Our target was a PRC-barrel domain-containing protein from Arthrobacter, possibly a single domain of a longer chain. The site took in a patch of strands and the loops beside it, where a pair of leucines lay among mostly acidic and polar neighbours.

The target sequence: MTQRQDIHELQDATAWDSKDHKLGLVGQVHRDKDTGRLAWITVSLGLLETREHFIPLAGARVEGTNVHVAYDHDTIKDSPHIDIEPEMGLSPDDEAKLSRYYGL

The nanobody we started from: QVQLVESGGGLVQAGGSLRLSCAASGSTSGIRSMGWYRQAPGKQRELVAAINRRGDIEYGDFVKGRFTISRGNAKNTVYLQMNSLSVEDTAVYYCAARVRGPNPKSKMYWGQGTQVTVSS

This is the structural model for those sequences.
């Protein structure tokens, strides 16, 4: 995947899983604290669910207002629950937990 | 702050129809999705229908094509057309809105609910 990604292009984009099933709209976009590159998005798996699931942008493909992630729906659904306070961002411990889960 | 006001509930015979309305007011620019949950006595609240800003729609499994969610022209109103109602549809129906909160969390706002009673 070689397309450059801008945070504004990804906010409110439609996310699709690795089998091209619709996941939902991107909620938040998070950078890797070490590299500064866009590394994670969040998606609610239901239109009226407040819980957001973190999904790696590693291996993702962006086409217009669509982002196709490299993981299937069930993998994302079972991902670790990350409770982020509004102003805190993704902690290093939580990022490590997510990276272990996704095999990164 | 978002306020949600439901209307259209009431008593209806089995096989009949009702149309519920929900109007949002207040700080509505952040609303990402709106929809309906229902709760019968002694049961857990369950999703009925949801619609987002782009027109994507989600229905609860029990709906089976009987209900239709739509947005009003003003975009801050959603409707639930409920057809082929049965006694099992008797519940309080709650309008809900998911609003973009402080990063990264969404917030949920709820209406007070409107009673739908289906008589046999």
């Amino acid at each position: 995947m070689t397309q450059r990604q801008d945070i504004h292009e990804l906010q409110d984009a439609t996310a699709w899983d690795s089998k091209d099933h619709k996941l939902g709209l991107v909620g938040q976009v998070h950078r890797d604290k070490d590299t500064g590159r866009l590394a994670w998005i969040t998606v609610s798996l239901g239109l009226l669910e407040t819980r957001e699931h973190f999904i790696p942008l590693a291996g993702a493909r962006v086409e217009g207002t669509n982002v196709h992630v490299a993981y299937d729906h069930d993998t994302i659904k079972d991902s670790p629950h990350i409770d982020i306070e509004p102003e805190m961002g993704l902690s290093p411990d939580d990022e490590a937990k997510l990276s272990r889960y996704y095999g990164l | 702050q978002v306020q949600l006001v439901e209307s259209g509930g009431g008593l209806v015979q089995a096989g009949g129809s009702l149309r519920l309305s929900c109007a949002a007011s207040g700080s509505t620019s952040g609303i990402r999705s709106m929809g309906w949950y229902r709760q019968a006595p002694g049961k857990q609240r369950e999703l009925v229908a949801a619609i987002n800003r782009r027109g994507d729609i989600e229905y609860g499994d029990f709906v089976k094509g009987r209900f239709t969610i739509s947005r009003g022209n003003a975009k801050n109103t959603v409707y639930l057309q409920m057809n082929s109602l049965s006694v099992e549809d008797t519940a309080v129906y709650y309008c809900a809105a998911r609003v973009r909160g402080p990063n990264p969390k969404s917030k949920m706002y709820w209406g007070q609910g409107t009673q739908v009673t289906v008589s046999s």

Every structure and every effect on binding here came from computation rather than measurement.

In the starting model, the binder's Ser33, Tyr37, Ala50, Asn52, Glu58, Arg98 and Met108 gathered around the target's loop leucines, Leu47 and Leu48. Nearby, the binder formed salt bridges to target Asp12, Lys22 and Glu52. Let's take the mutants in turn, comparing each with the running best from which it was made.

## Mutant 1

Ala50Trp/Asn52Val, both in CDR2, was predicted to be severely damaging. Ala50 had rested against both of those target leucines, and Asn52 against target Leu47. The mutant could not be placed reliably, so we can only infer a cause, perhaps that tryptophan was too large for alanine's space.

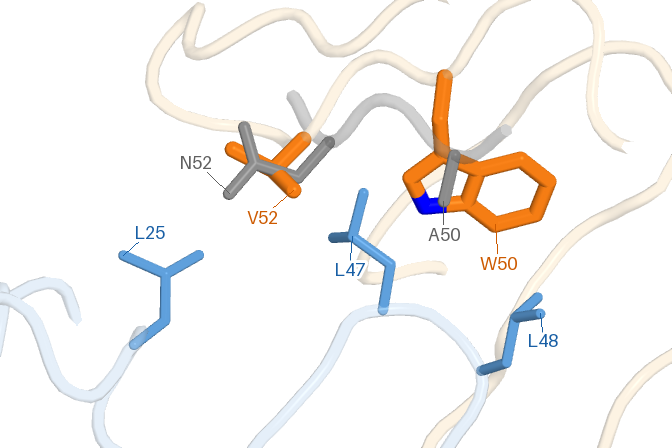
Ala50Trp/Asn52Val near target Leu25, Leu47 and Leu48, with old side chains gray, new ones orange and target residues blue. Dashes in these pictures mark polar contacts in a single prediction; some don't hold up in repeat predictions, and the text doesn't count them.

## Mutant 2

Ile51Val/Pro102Leu was predicted to be tolerated. Either residue at CDR2 position 51 only grazed target Leu47. In CDR3, Leu102 gave up the proline's contact with target Pro86, and Pro104 left target Ile84, which suggested that those contacts were dispensable.

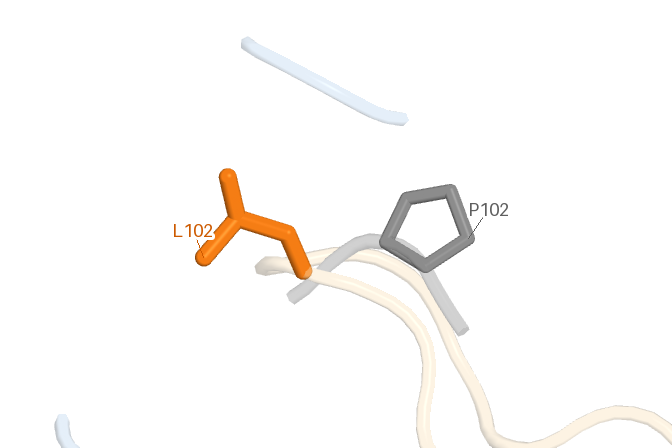
Pro102Leu, with the old binder laid onto the new pose and no target residue near enough to draw.

## Mutant 3

Arg32Lys/Arg100Ile came out level in the prediction. In CDR1, Lys32 kept the salt bridge to target Asp12 but lost a hydrogen bond to the backbone of target Val26. In CDR3, Ile100 gave up the other bridge to that aspartate, which apparently did not need both partners.

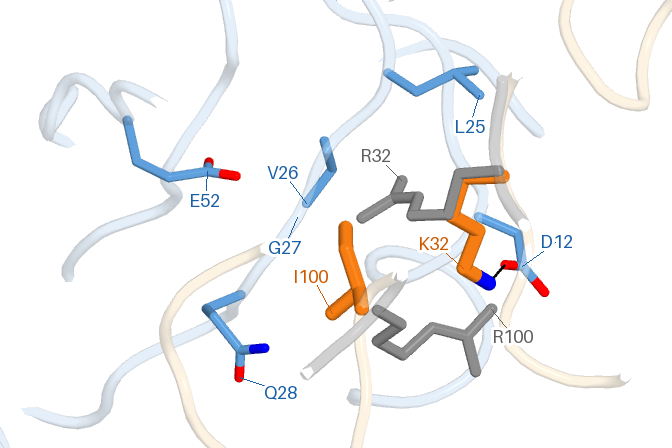
Arg32Lys/Arg100Ile with target Asp12, Val26, Gly27 and Glu52.

## Mutant 4

For Arg98Tyr/Pro104Lys, both in CDR3, the predicted effect was neutral. Arg98 had touched both target loop leucines and formed a salt bridge with target Glu52. Tyrosine instead lay against target Glu49 and Thr50 and hydrogen-bonded to Glu52, plausibly an even trade. Lys104 lost the packing against target Ile84.

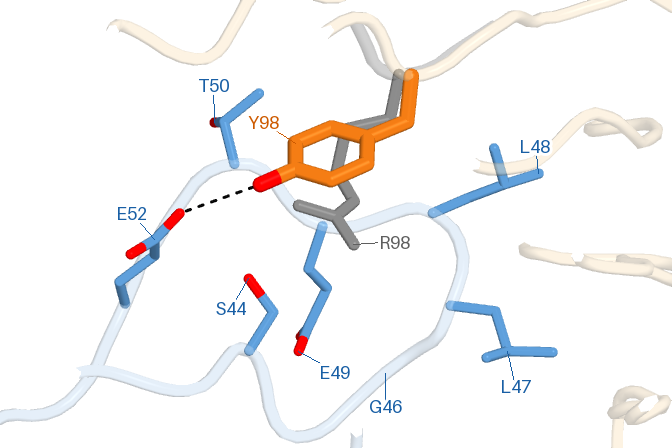
Arg98Tyr with target Leu47, Leu48, Glu49, Thr50 and Glu52.

## Mutant 5

Ser33Arg/Arg54Tyr came out far behind in the prediction. Ser33 in CDR1 had hydrogen-bonded to the backbone of target Leu47, and Arg54 in CDR2 to target Asp12 and Thr14. With no trustworthy pose for the mutant, crowding at 33 and lost bonds at 54 both remained possible. The starting design was still the running best.

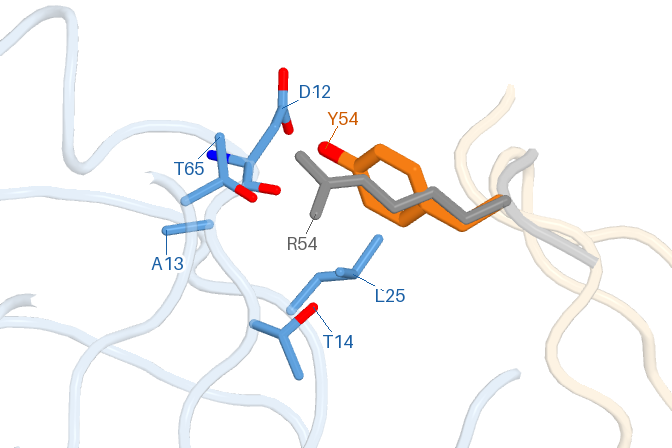
Arg54Tyr laid onto the earlier design's pose, near target Asp12, Thr14 and Leu25.

## Mutant 6

Arg54Lys/Ser106Leu was predicted to be advantageous, and both edits were carried forward. Lys54 still bonded to the backbone of target Asp12 and leaned on target Leu25. In CDR3, Leu106 exchanged serine's hydrogen bond to target Glu52 for packing, while staying against target Thr50. The binder's Arg98 also left that glutamate for more bonds to the target loop's backbone. The larger nonpolar surface may have helped, though neither edit was tested alone.

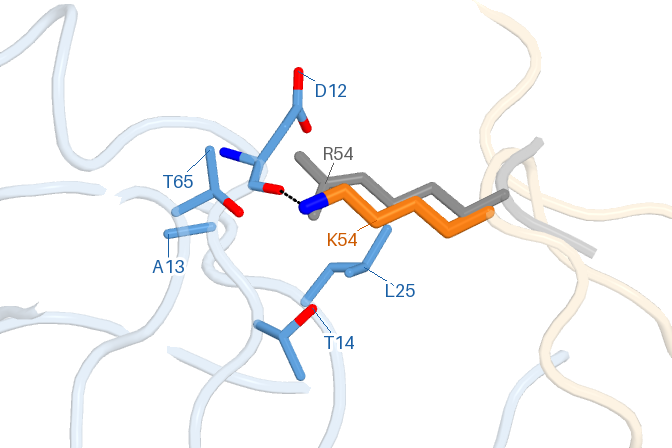
Arg54Lys with target Asp12, Thr14 and Leu25.

## Mutant 7

The predicted effect of Asp56Glu/Arg100Glu was negative. Glu56 in CDR2 preserved the salt bridge to target Lys22. Arg100, which by now paired with target Glu52, became a glutamate with no lasting contact, and the binder's Lys54 lost its hold too. Charge repulsion was a reasonable suspect, since uncharged isoleucine had been tolerated at 100.

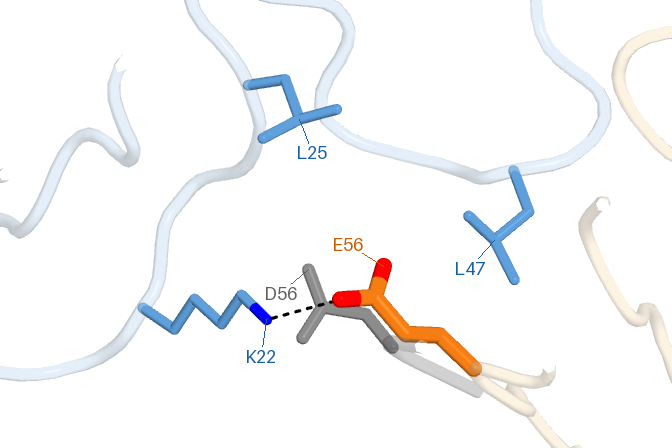
Asp56Glu with target Lys22, Leu25 and Leu47.

## Mutant 8

Gly35Ile/Arg53Leu came out ahead in the prediction and became the running best. In CDR1, Ile35 pressed against target Leu48, which glycine had hardly reached, although the binder's Tyr37 and Ala50 lost their packing there. In CDR2, Leu53 met target Leu25, where arginine had made no stable contact. Either new hydrophobic contact could have contributed.

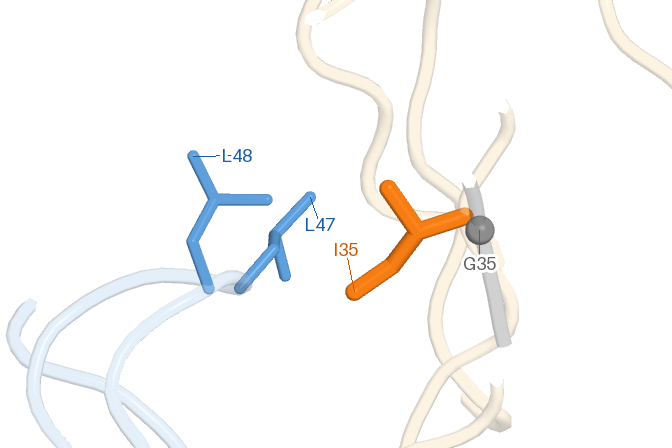
Gly35Ile with target Leu47 and Leu48.

## Mutant 9

With Lys54Glu/Arg98His, the predicted effect was strongly negative. Glu54 found a salt bridge with target Lys22 but lost the bond to the backbone of target Asp12, for which a carboxylate has no hydrogen to donate. His98 lay against target Leu48 and Thr50 without arginine's hydrogen bonds. Since tyrosine had been tolerated at 98, the charge reversal at 54 seemed the likelier cause.

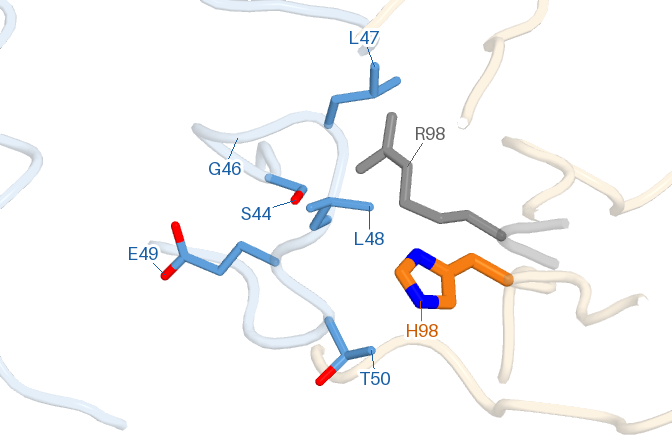
Arg98His with target Ser44 and Gly46 through Thr50.

## Mutant 10

Ile35Gly/Arg98Leu had a positive predicted effect and became the running best, with glycine restored at 35 and Leu53 retained. Leu98 replaced arginine's hydrogen bonds with packing along target Leu48, Glu49 and Thr50. The binder's Tyr37 and Ala50 returned to target Leu48, while Leu53 slipped off target Leu25. A close nonpolar fit may have suited this loop better than the polar network, but the two edits could not be separated.

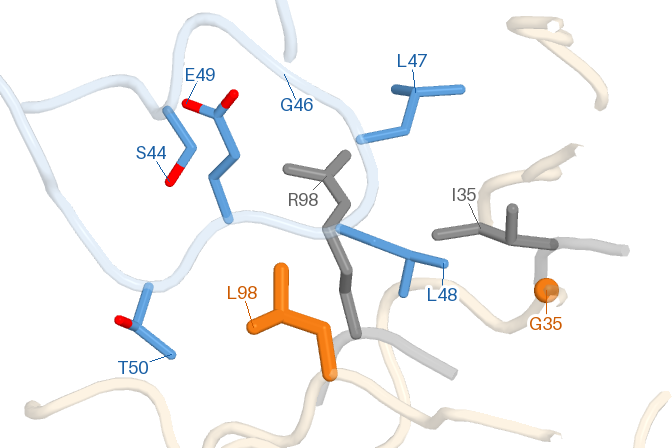
Ile35Gly/Arg98Leu with target Ser44 and Gly46 through Thr50.

## Mutant 11

Ser33Ala/Pro104Gly left the prediction essentially unchanged. Alanine could not make serine's hydrogen bond to the backbone of target Leu47. Pro104 had by now settled against target Pro86, with a backbone bond to target Gln28, and glycine only brushed both. None of these contacts appeared essential.

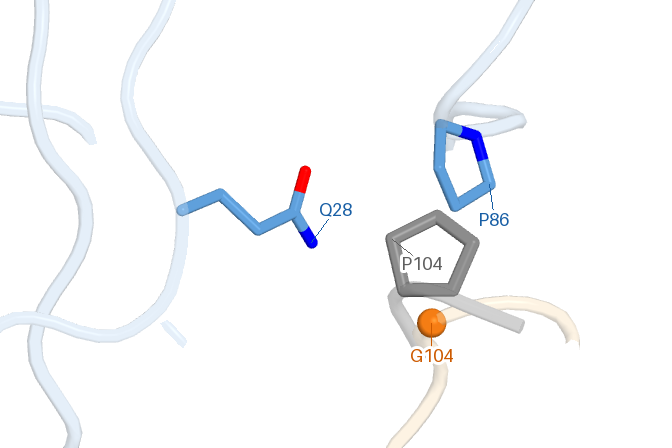
Pro104Gly with target Gln28 and Pro86.

## Mutant 12

Arg32Lys/Pro104Gly was predicted to be tolerated. This time Lys32 scarcely reached target Asp12, while Gly104 kept the backbone bond to target Gln28 without the proline's packing. Even the salt bridge at 32, then, seemed able to loosen at little cost.

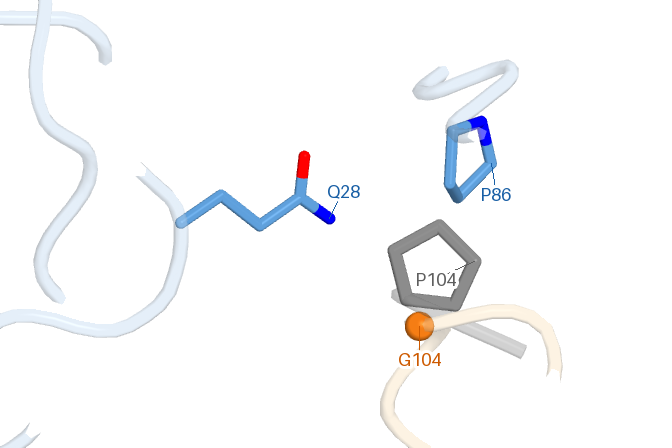
Pro104Gly beside target Gln28 and Pro86.

## Mutant 13

Ile57Thr/Pro104Gly came out neither ahead nor behind in the prediction. Position 57 in CDR2 only skimmed target Leu47 before and after, so its polarity probably mattered little. Gly104 again loosened the contacts with target Gln28 and Pro86.

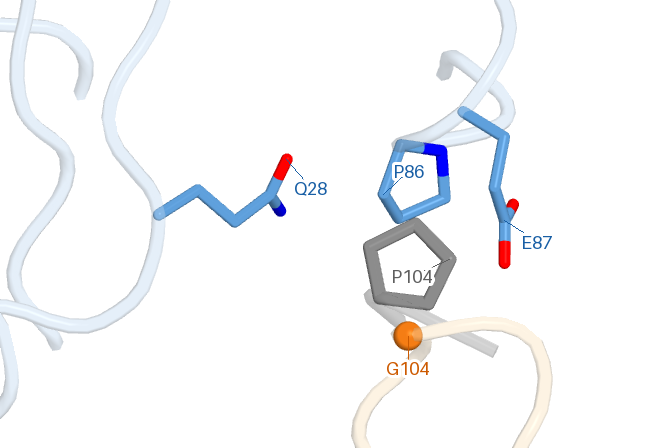
Pro104Gly with target Gln28, Pro86 and Glu87.

## Mutant 14

Asn52Phe/Asn103Trp was predicted to be highly damaging. Notice that both rings gained packing: Phe52 reached target Leu25 as well as Leu47, and Trp103 in CDR3 met target Pro86. But the binder's Lys54 lost target Asp12 and Leu25, and Arg100 switched from target Glu52 to Asp12. The phenylalanine may have displaced a more useful neighbour.

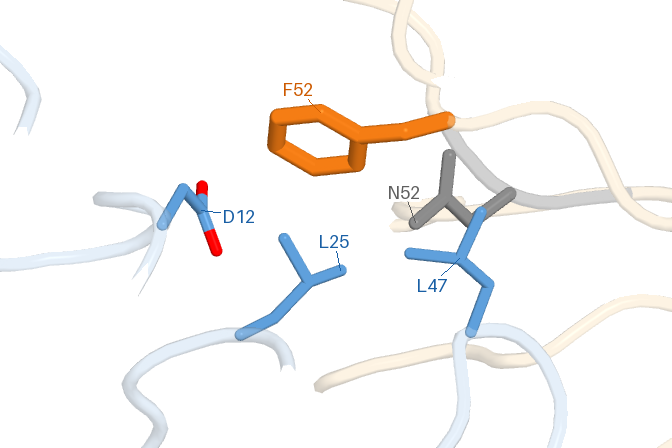
Asn52Phe with target Asp12, Leu25 and Leu47.

## Mutant 15

Asp56Val/Ala97Phe fell behind in the prediction. Valine removed the salt bridge to target Lys22, and Phe97 in CDR3 found no steady partner where alanine had grazed target Leu48. The lost charge pair was a plausible cause, although the ring might also have fitted poorly within the nanobody.

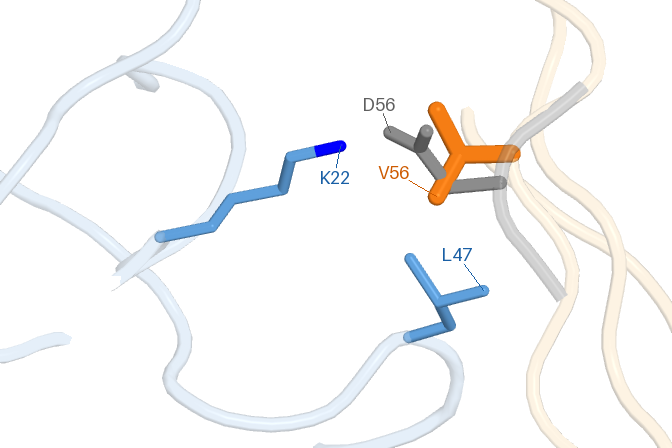
Asp56Val with target Lys22 and Leu47.

## Mutant 16

For Arg32Tyr/Asn103Met, the predicted effect was negative. Tyr32 rested on target Leu25, giving up arginine's bonds to target Asp12 and Val26, while position 103 stayed at the fringe. The binder's Leu106 also lost target Thr50. Given that lysine had been tolerated, a positive charge at 32 may have suited this acidic neighbourhood even without a firm bridge.

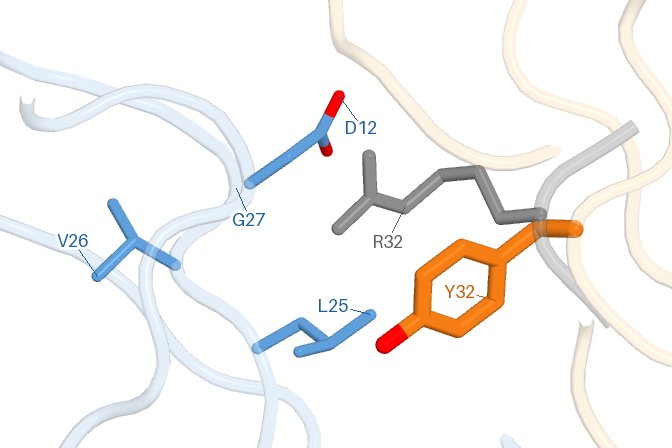
Arg32Tyr with target Asp12, Leu25, Val26 and Gly27.

## Mutant 17

Arg32Lys/Asn103Ile made no appreciable difference to the prediction. Lys32 held the salt bridge to target Asp12 without arginine's bond to target Val26, and Ile103 only brushed target Glu85 and Glu87. Again, lysine seemed an adequate substitute.

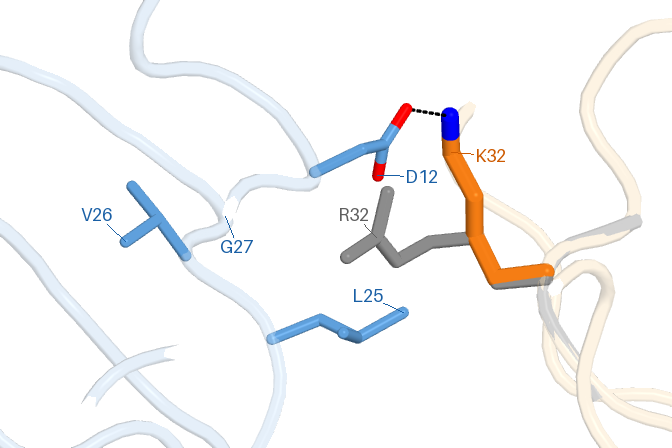
Arg32Lys with target Asp12, Leu25, Val26 and Gly27.

## Mutant 18

Gly35Arg/Ile51Thr came out far behind in the prediction. Arg35 made new hydrogen bonds to the backbone of target Leu47 and Leu48, while position 51 remained marginal. However, the pose shifted, and the binder's Ser33 and Tyr37 lost their own bonds to that backbone. The long, charged side chain probably disturbed the seating of the loop.

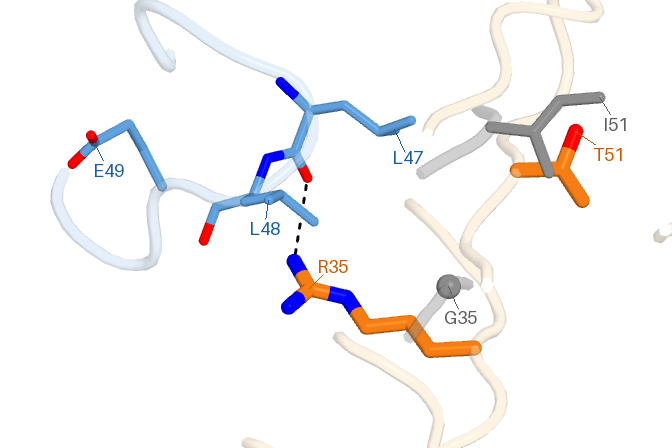
Gly35Arg/Ile51Thr with target Leu47, Leu48 and Glu49.

## What this target wanted

The best design overall was mutant 10, which came out far ahead of the start in the prediction. It carried Arg53Leu/Arg54Lys/Arg98Leu/Ser106Leu, and its interface was modelled with moderate confidence.

Its sequence: QVQLVESGGGLVQAGGSLRLSCAASGSTSGIRSMGWYRQAPGKQRELVAAINLKGDIEYGDFVKGRFTISRGNAKNTVYLQMNSLSVEDTAVYYCAALVRGPNPKLKMYWGQGTQVTVSS

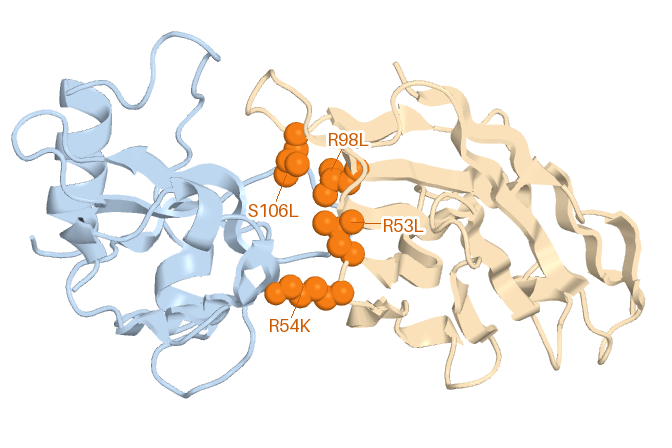
The whole final complex, with the target pale blue, the binder pale orange and side chains that differ from the start as orange spheres.

So what should we take away? The predictions favored a snug, largely nonpolar cradle for the target loop from Leu47 to Thr50. The binder's Leu98, Leu106 and Met108 supplied hydrophobic packing, compact Ala50 and Asn52 sat against the leucines, and Glu58 and the framework's Tyr37 hydrogen-bonded to the loop's backbone.

Around that cradle, they favored complementary polar groups on the binder: arginine or lysine at 32 and 54 near target Asp12, and aspartate at 56 opposite target Lys22. Arg100 paired with target Glu52, though isoleucine was tolerated there. Binder positions 57, 102 and 104 were forgiving.

Because the edits came in pairs, the cautions remain inferences. The predictions went against designs with bulky residues at binder positions 33, 50 or 97, arginine at 35, tyrosine at 32 or 54, glutamate at 54 or 100, or any tested replacement of Asn52 or Asp56. Above all, they favored leaving the target's two loop leucines room to sit, with nonpolar side chains close around them and matching charges at the rim.